# Substitutions in a nanobody directed at an Oceanobacter Hpt domain-containing protein

Target, an Hpt domain-containing protein from Oceanobacter (possibly a single domain of it): MSSPVHFDADSLKLLKDVMEEEFDELIGLFVADSEERLPVMKAALQQQLAGELMSQAHSFKGASGNVCAVTLSEYNRQLEDHLRSASETSQYDWPLLTRLLDEVETEYLAVRRVIDDGL

Starting nanobody: DVQLVESGGGLVQPGGSLRLSCAASGDIDNIIFMGWYRQAPGKQRELVATIFMFNRIKYADSVKGRFTISRDNAKNTVYLQMNSLRPEDTAVYYCNAVIISSGGIPQKYWGQGTLVTVSS

Folding the sequences together gives this model.
């Protein structure tokens, strides 16, 4: 299977052009936020705090989208949507939610590698 | 489309205070940052203060401790409280933002500017 697209290249180029010298700061803020957020998400999953996990996924989806990290944003959307659907029936599939959060973390690490290699 | 409208400029004596507002309106999906730049006659436009996503704030060294930036997210509005004003703060103050509109396209916007004059 081909590697997933981590960043939308065209959107990222446009973002870099409009941000100018603030681009590096924006990316640094995203990295710092992501690395503060992931442990909170893992703790929420472990404690079965579904509302907290959903809120975090919603925020991570938005933050990822703002930096054109399209696969990371999509994985957070999937996590958020499953949590929203489960909340309607109060029937949570915790093994599935664990796999979805693992996908989010794995994708974040891939995104982080691309950032480290240079955007 | 998106518009940025500044207000709050004026003439004030040294040591005085002013509060600037910048309201963003129009097709706004997300705001990456909003803030203030200023340009004095004959000088380059310089950063004053910005609020980035995640409520991270950046100030120019020349205004730290005197100026405070804040945001009302419900109104897409940022404020700049300017205290202990000095003659060197005299400039046209421009609101600046990077905003993502519908369709996911980031664009940079500038307001028309508001004049702040600090003079005896």
């Amino acid at each position: 299977m081909s590697s997933p697209v981590h960043f939308d290249a065209d959107s990222l180029k446009l973002l870099k052009d409009v941000m100018e010298e603030e681009f590096d700061e924006l990316i640094g803020l995203f990295v710092a936020d992501s690395e503060e957020r992931l442990p909170v998400m893992k703790a929420a999953l472990q404690q079965q705090l579904a509302g907290e996990l959903m809120s975090q996924a919603h925020s991570f989806k938005g933050a990822s989208g703002n930096v054109c990290a399209v696969t990371l944003s999509e994985y957070n959307r999937q996590l958020e949507d499953h949590l929203r659907s489960a909340s309607e029936t109060s029937q949570y599939d915790w093994p599935l939610l664990t796999r979805l959060l693992d996908e989010v973390e794995t994708e974040y690490l891939a995104v982080r590698r691309v950032i480290d290699d240079g955007l | 489309d998106v518009q940025l409208v500044e207000s709050g400029g004026g003439l004030v004596q040294p040591g005085g205070s002013l509060r600037l507002s910048c309201a963003a309106s129009g097709d706004i999906d997300n705001i990456i940052f909003m803030g203030w730049y200023r340009q004095a006659p004959g000088k380059q436009r310089e950063l004053v203060a910005t609020i980035f996503m995640f409520n991270r704030i950046k100030y120019a060294d020349s205004v730290k401790g005197r100026f405070t930036i804040s945001r009302d997210n419900a109104k897409n509005t940022v404020y700049l409280q300017m205290n202990s004003l000095r003659p060197e703060d005299t400039a046209v103050y421009y609101c600046n933002a990077v905003i993502i509109s519908s369709g996911g396209i980031p664009q940079k916007y500038w307001g028309q500017g508001t004049l702040v004059t600090v003079s005896s």

Residues are numbered sequentially along each chain, without an antibody numbering scheme. The site on the target is mostly helical. Its nonpolar residues include Leu14, Leu15, Val18, Met19, Leu26, Leu29, Phe30 and Ala63. Among them lie polar Ser11 and Asn66 and acidic Glu22, Glu25 and Asp33, with Glu20 in a loop. The binder meets this surface with all three of its complementarity-determining regions (CDRs).

Every structure and every gain, loss or tie described here is computed, not measured. Each round modifies the best design so far and is compared with it.

## Round 1: p.Ile32Leu/p.Ile100Asn

In CDR1, Ile32 packs against the target's Met19, Leu26 and Asn66, and Ile100 in CDR3 also meets Asn66. With leucine and asparagine in their places, predicted binding weakens sharply.

No reliable pose emerges, so new contacts cannot be described. Altered shape at 32 or added polarity at 100 could be responsible. Both isoleucines stay.

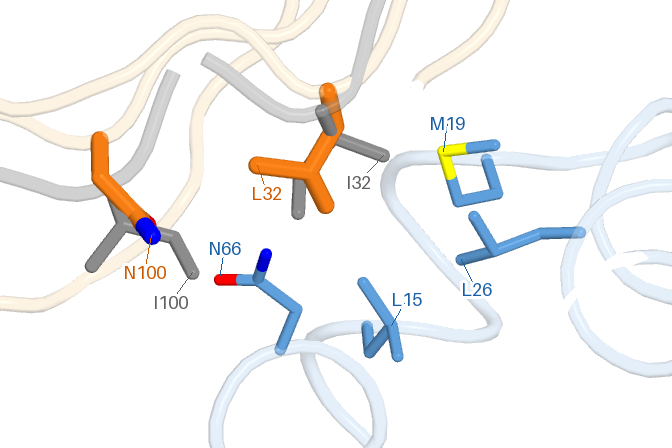
Binder p.Ile32Leu/p.Ile100Asn with target Leu15, Met19, Leu26 and Asn66; close-ups show old side chains in gray, new ones in orange and target residues in blue. Each close-up shows one of several predicted models, with close polar atoms joined by dashes; some don't hold up in repeat predictions, and the text doesn't count them.

## Round 2: p.Phe54Ser/p.Arg56Asn

Both positions are in CDR2. Phe54 lies against the target's Leu29, Phe30, Asp33 and Ala63, and Arg56 against Leu29. In the presence of serine and asparagine, modelled binding appears diminished.

Asn56 still meets target Leu29, but Ser54 only grazes it, and binder Met53 loses target Leu26 and Ala63. Serine is probably too small and polar to replace the ring. The pair is dropped.

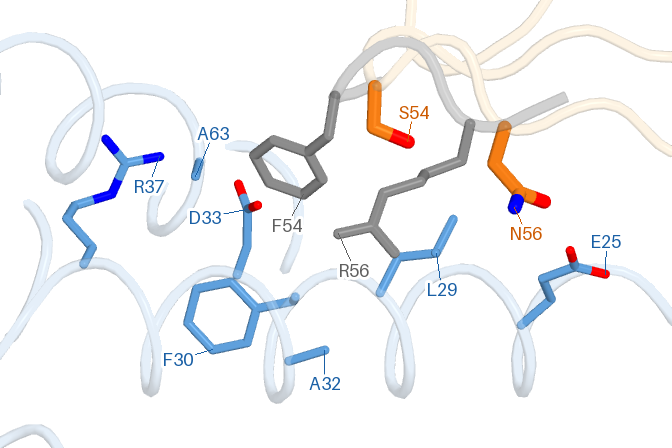
Binder p.Phe54Ser/p.Arg56Asn with target Glu25, Leu29, Phe30, Asp33 and Ala63.

## Round 3: p.Phe54Met/p.Arg56Phe

The same residues, which share the target's Leu29, now become methionine and phenylalanine. This binder is predicted to be weaker than the best design so far.

Phe56 packs against target Leu29 and Asp33, while Met54 merely brushes Ala63, and several contacts elsewhere disappear. A flexible nonpolar chain seems a poor replacement for the ring at 54, even with a new ring nearby. Neither change is kept.

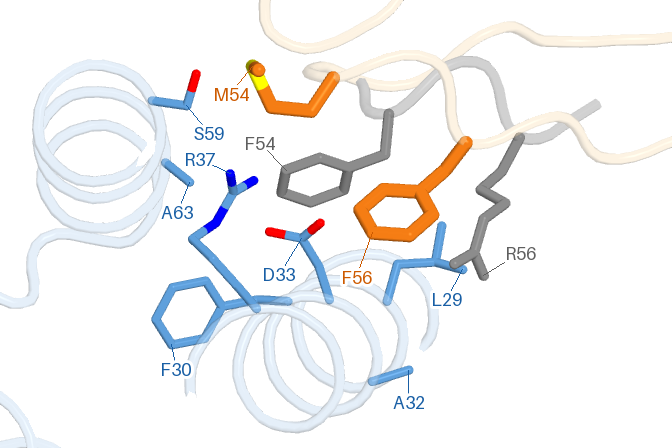
Binder p.Phe54Met/p.Arg56Phe with target Leu29, Phe30, Asp33 and Ala63.

## Round 4: p.Phe52Tyr/p.Pro106Ser

Phe52 in CDR2 contacts the target's Glu22, Glu25 and Leu29, while Pro106 in CDR3 covers Leu14, Leu15 and Val18. The variant's computed affinity roughly matches that of the best design so far.

Tyr52 preserves the packing and adds a hydrogen bond to target Glu22, whereas Ser106 retains only Leu15. A gain may offset a loss, or both may matter little. The starting design stands.

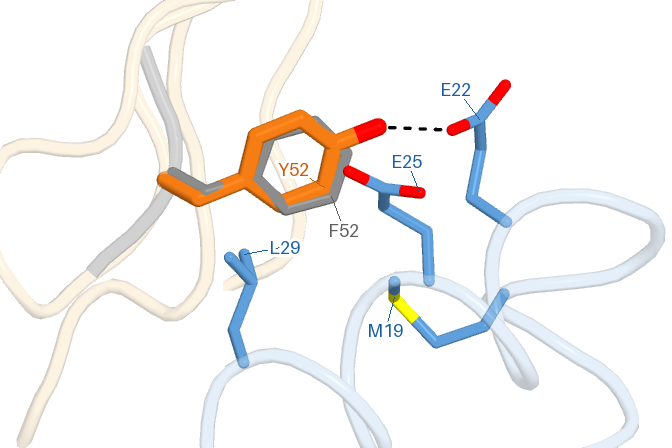
Binder p.Phe52Tyr with target Met19, Glu22, Glu25 and Leu29.

## Round 5: p.Asn30Gly/p.Gln107Gly

Consider glycine in place of both Asn30 (CDR1), which packs against and hydrogen-bonds to the target's Asn66, and Gln107 (CDR3), which grazes Val18. Predicted affinity is raised substantially.

Each glycine makes only glancing contact. Binder Val98 gains target Val18 and binder Pro106 gains Ser11, although binder Lys108 loses its salt bridge to Glu20. Glycine allows unusual backbone angles and may let the loops settle better, but neither substitution can be credited alone. Both are carried forward.

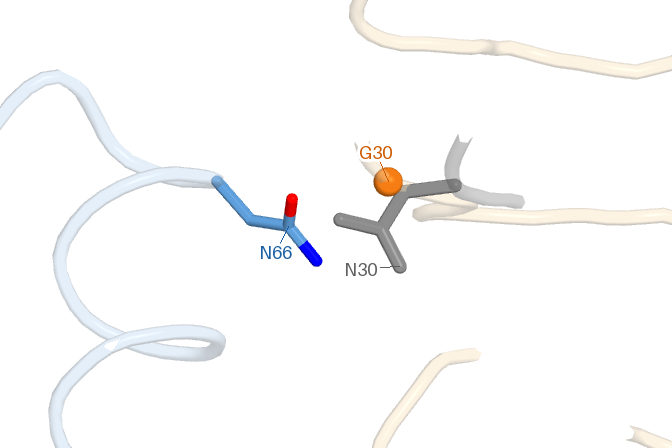
Binder p.Asn30Gly with target Asn66.

## Round 6: p.Asp29Ser/p.Gly107Lys

Asp29 in CDR1 has no lasting contact with the target, and Gly107 skims its Val18. The predicted verdict on serine and lysine here is that binding worsens.

Neither new residue adds a contact, and binder Lys108 loses both its packing on target Val18 and its hydrogen bond to that residue's backbone. A side chain at 107 may disturb this neighbor. The pair is set aside.

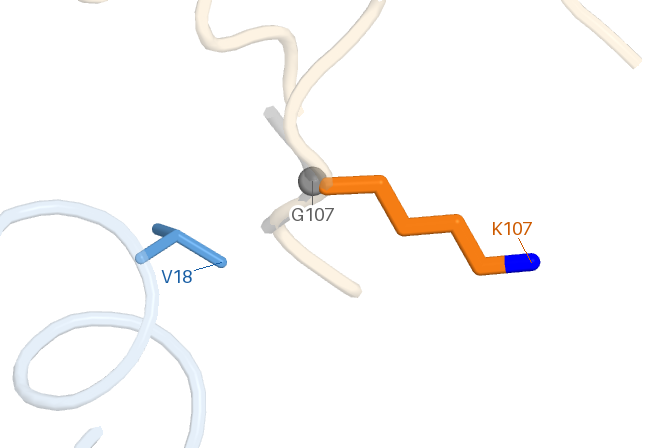
Binder p.Gly107Lys with target Val18.

## Round 7: p.Ile100Tyr

Ile100 rests against the target's Asn66. With tyrosine in its place, predicted binding weakens.

Tyr100 keeps that packing and hydrogen-bonds to the backbone of Asn66, and the binder regains its salt bridge to target Glu20. However, binder Arg56 loses a salt bridge to target Glu25, and binder Gly104 and Pro106 both lose Ser11. The bulky ring may shift the binder at a cost greater than the new bonds repay. Ile100 stays.

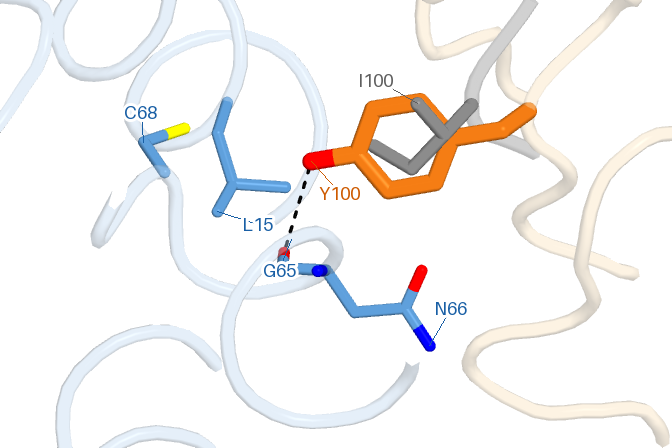
Binder p.Ile100Tyr with target Leu15, Gly65, Asn66 and Cys68.

## Round 8: p.Phe54Val/p.Gly107Val

Phe54 covers the target's patch around Leu29 and Phe30, and Gly107 skims Val18. In the presence of valine at both positions, modelled binding appears greatly diminished.

Val54 makes no lasting contact, and Val107 still only brushes target Val18. Binder Met53 loses target Leu26 and Ala63, and binder Ile32 loses Met19. Valine is probably too short at 54 and may also restrict the loop at 107. Both are discarded.

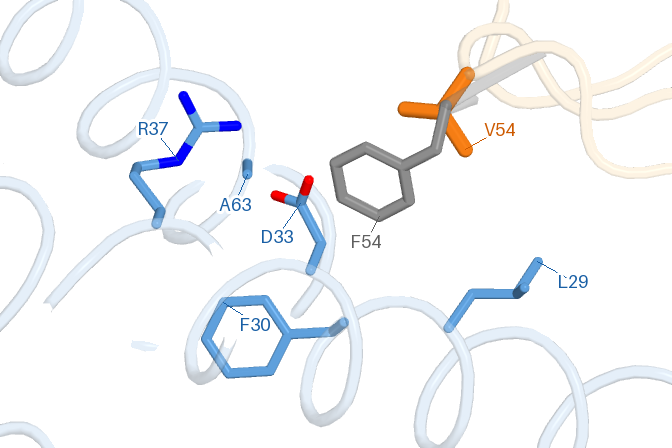
Binder p.Phe54Val with target Leu29, Phe30, Asp33 and Ala63.

## Round 9: p.Asp29Gly/p.Gly103Arg

Asp29 has no regular partner on the target, and Gly103 in CDR3 lightly touches its Ser11. The binder with glycine and arginine is predicted to be comparable to the best design so far.

Neither new residue engages the target, which may explain why the changes in charge matter so little. They are not adopted.

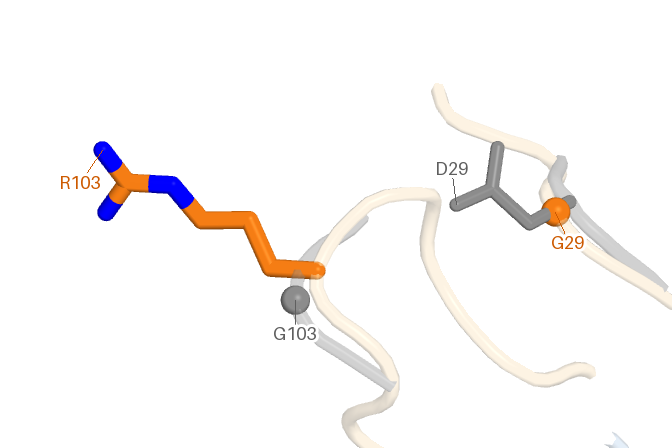
Binder p.Gly103Arg/p.Asp29Gly, with no target residue close enough to be drawn.

## Round 10: p.Gly30Glu/p.Gly107Leu

These glycines sit lightly against the target's Asn66 and Val18, respectively. With glutamate and leucine, computed affinity falls far below that of the best design so far.

Both larger residues still make only marginal contact. The binder gains contacts with target Glu22 and Glu25, but loses packing on Ala63, the salt bridge to Glu25 and the hydrogen bond to Ser11. This fits the idea that at least one loop benefits from glycine's freedom. The glycines remain.

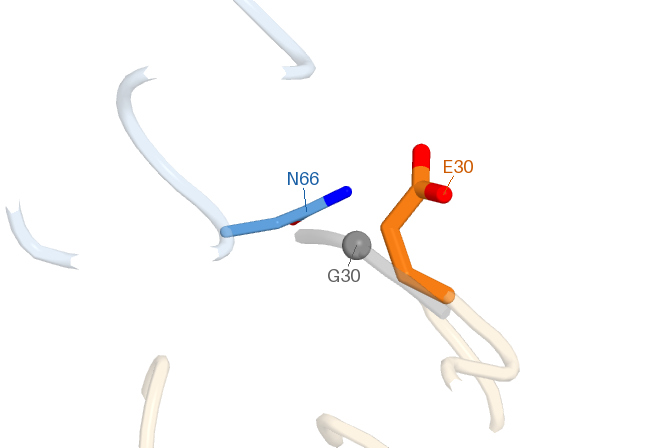
Binder p.Gly30Glu with target Asn66.

## Round 11: p.Ile105Val/p.Lys108Tyr

Consider valine and tyrosine in CDR3, where Ile105 grazes the target's Leu14 and Lys108 packs against Val18 and hydrogen-bonds to its backbone. Predicted affinity is lowered.

Val105 touches as lightly as before. Tyr108 keeps the packing without the hydrogen bond, and binder Pro106 loses target Ser11. The missing bond is a plausible cause, since lysine's flexible amine can reach a backbone carbonyl that a rigid ring may miss. The pair is dropped.

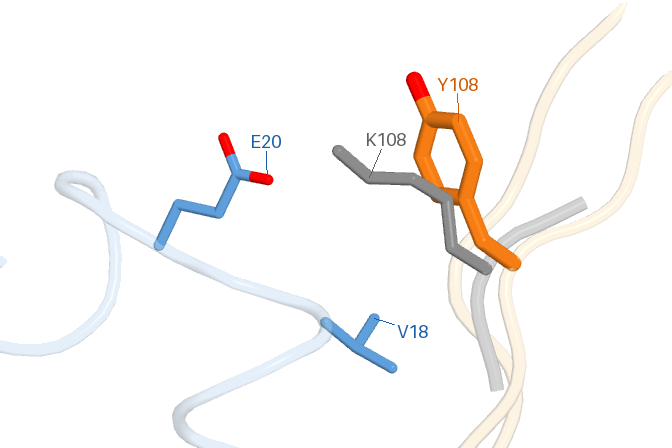
Binder p.Lys108Tyr with target Val18 and Glu20.

## Round 12: p.Ile32Gly/p.Gly104Glu

Ile32 spans the target's Met19, Leu26 and Asn66, while the backbone of Gly104 in CDR3 hydrogen-bonds to Ser11. For glycine and glutamate here, the predicted verdict is much worse binding.

The complex has no trustworthy pose. Removing the side chain at 32 would be expected to leave a nonpolar gap, although glutamate could also upset CDR3. Neither is retained.

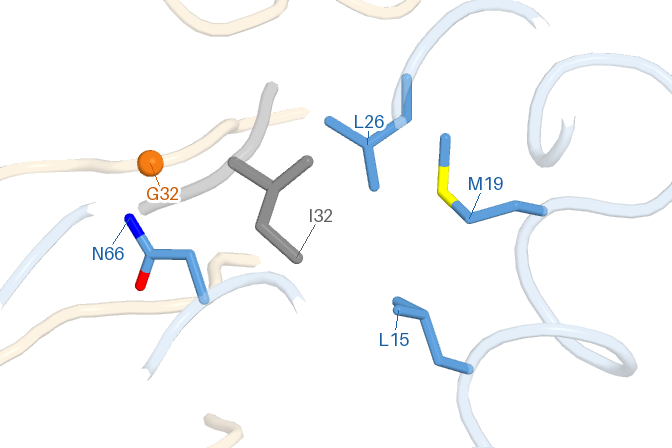
Binder p.Ile32Gly with target Leu15, Met19, Leu26 and Asn66.

## Round 13: p.Ile31Ser/p.Ile100Tyr

Ile31 in CDR1 brushes the target's Asn66, against which Ile100 packs. With serine and tyrosine, predicted binding weakens greatly.

Tyr100 again bonds to the backbone of target Asn66, and Ser31 loses touch. Despite some new packing elsewhere, CDR2 gives up target Phe30, Ala63 and the Arg56 salt bridge to Glu25. The decline exceeds that with tyrosine alone, suggesting that Ile31 helps, perhaps by shaping its loop. Both isoleucines stay.

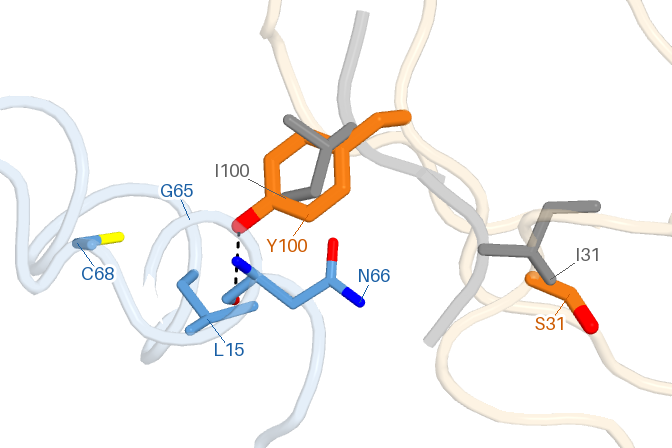
Binder p.Ile100Tyr/p.Ile31Ser with target Leu15, Gly65, Asn66 and Cys68.

## Round 14: p.Gly30Glu/p.Phe52Glu

Gly30 skims the target's Asn66, and Phe52 now packs against Glu22. In the presence of two glutamates, modelled binding appears strongly diminished.

Glu30 packs against target Asn66, but Glu52 puts a negative charge close to target Glu25. Binder Ile32 loses target Met19, and binder Ile100 loses Asn66. Charge repulsion probably contributes, perhaps along with the loss of glycine. The pair is discarded.

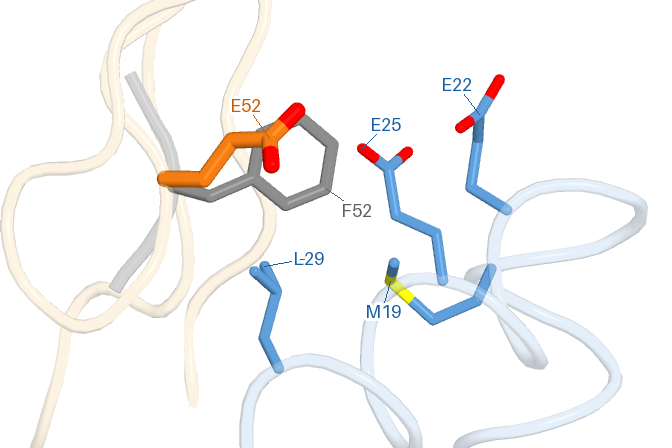
Binder p.Phe52Glu with target Met19, Glu22, Glu25 and Leu29.

## Round 15: p.Phe52Leu/p.Ile100Met

Phe52 contacts the target's Glu22, and Ile100 its Asn66. The binder with leucine and methionine is predicted to be stronger than the best design so far.

Leu52 packs against target Glu25, Leu26 and Leu29, and Met100 maintains the Asn66 contact, though binder Pro106 loses Ser11. Leucine may nest better against the target's leucines, and methionine may adapt where tyrosine does not. Their contributions cannot be separated, and both are carried forward.

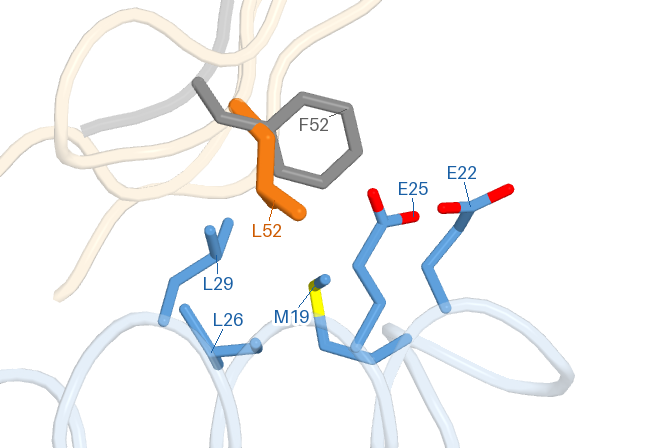
Binder p.Phe52Leu with target Met19, Glu22, Glu25, Leu26 and Leu29.

## Round 16: p.Asn55Gly

Asn55 in CDR2 makes no persistent contact with the target. The glycine variant's computed affinity is about level with that of the best design so far.

Gly55 makes none either, so this side chain appears dispensable despite its closely engaged neighbors. Asn55 is left in place.

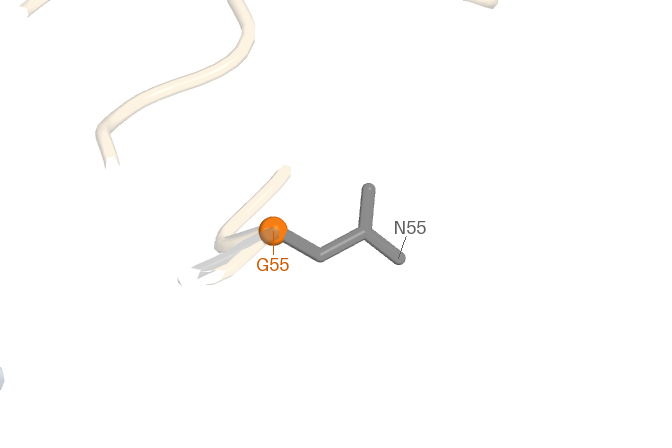
Binder p.Asn55Gly, with no target residue near enough to be drawn.

## Round 17: p.Phe33Lys

Consider lysine in place of Phe33 in CDR1, which meets the target's Met19 in the starting design but by now has no stable contact. Predicted affinity is raised.

Lys33 packs against target Glu22 and forms a salt bridge with it, and the backbone of binder Ile31 gains a hydrogen bond to target Asn66. The likely benefit is that an idle ring gives way to a complementary charge. Lys33 is carried forward.

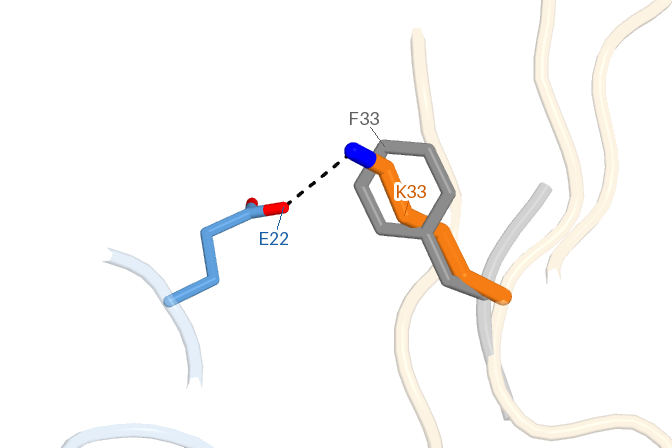
Binder p.Phe33Lys with target Glu22.

## Round 18: p.Arg56Tyr

Arg56 forms a salt bridge with the target's Glu25 and packs against Leu29. The predicted verdict on tyrosine is that binding holds about steady.

Tyr56 hydrogen-bonds to target Glu25 and packs against both residues, while binder Leu52 loses Glu25 and Leu26. Either side chain apparently supplies a polar tip and enough nonpolar surface. Arg56 stays.

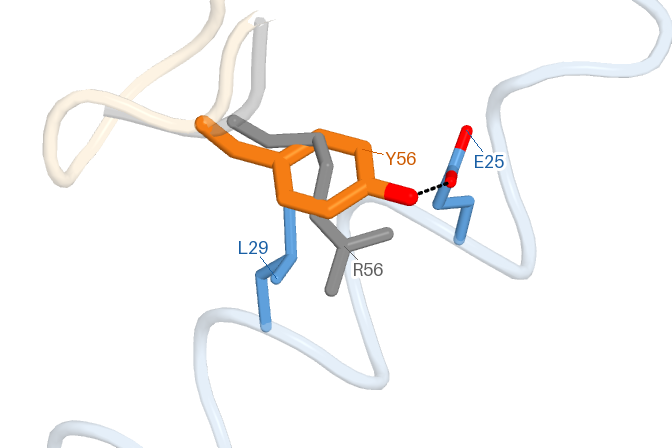
Binder p.Arg56Tyr with target Glu25 and Leu29.

## The resulting design

The best design overall carries p.Asn30Gly/p.Phe33Lys/p.Phe52Leu/p.Ile100Met/p.Gln107Gly. It is predicted to bind far better than the starting nanobody, and its interface is modelled with confidence.

Final nanobody: DVQLVESGGGLVQPGGSLRLSCAASGDIDGIIKMGWYRQAPGKQRELVATILMFNRIKYADSVKGRFTISRDNAKNTVYLQMNSLRPEDTAVYYCNAVIMSSGGIPGKYWGQGTLVTVSS

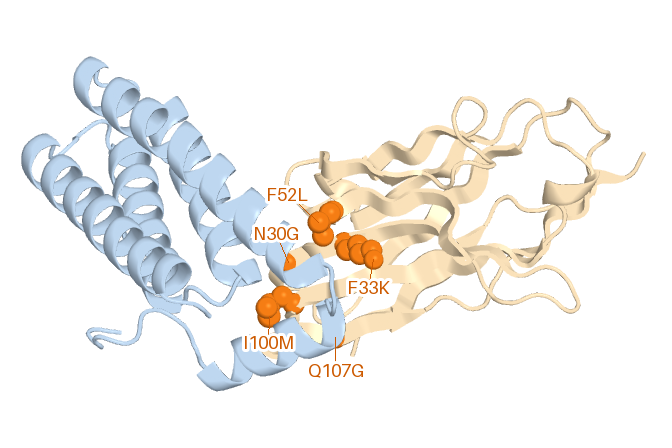
The whole final complex, with the target in pale blue, the binder in pale orange and side chains that differ from the start as orange spheres.

## What this target wants from a binder

The predictions favor a nonpolar core. Binder Ile32, Leu52, Met53, Phe54 and Val98 together cover the target's Met19, Leu26, Leu29, Phe30 and Ala63, while binder Pro106 covers Leu14 and Leu15. Every variant replacing Ile32 or Phe54 fares worse, although each includes a second substitution. At binder position 100, beside target Asn66, methionine or isoleucine is favored over tyrosine.

Around this core, the models favor positive charge facing the target's Glu22 and Glu25, supplied by binder Lys33, Lys58 and Arg56, with tyrosine a comparable choice at 56. Hydrogen bonds involving backbone atoms join binder Ile31, Gly104 and Lys108 to target Asn66, Ser11 and Val18, respectively. Glycine is favored at binder positions 30 and 107, while 29, 55 and 103 appear tolerant of the changes that leave predicted binding level.

The predictions argue against an acid at binder position 52, smaller side chains at 32 and 54, and bulk at 30 and 107. They also caution against judging a substitution by a new hydrogen bond alone, since contacts lost elsewhere can outweigh it.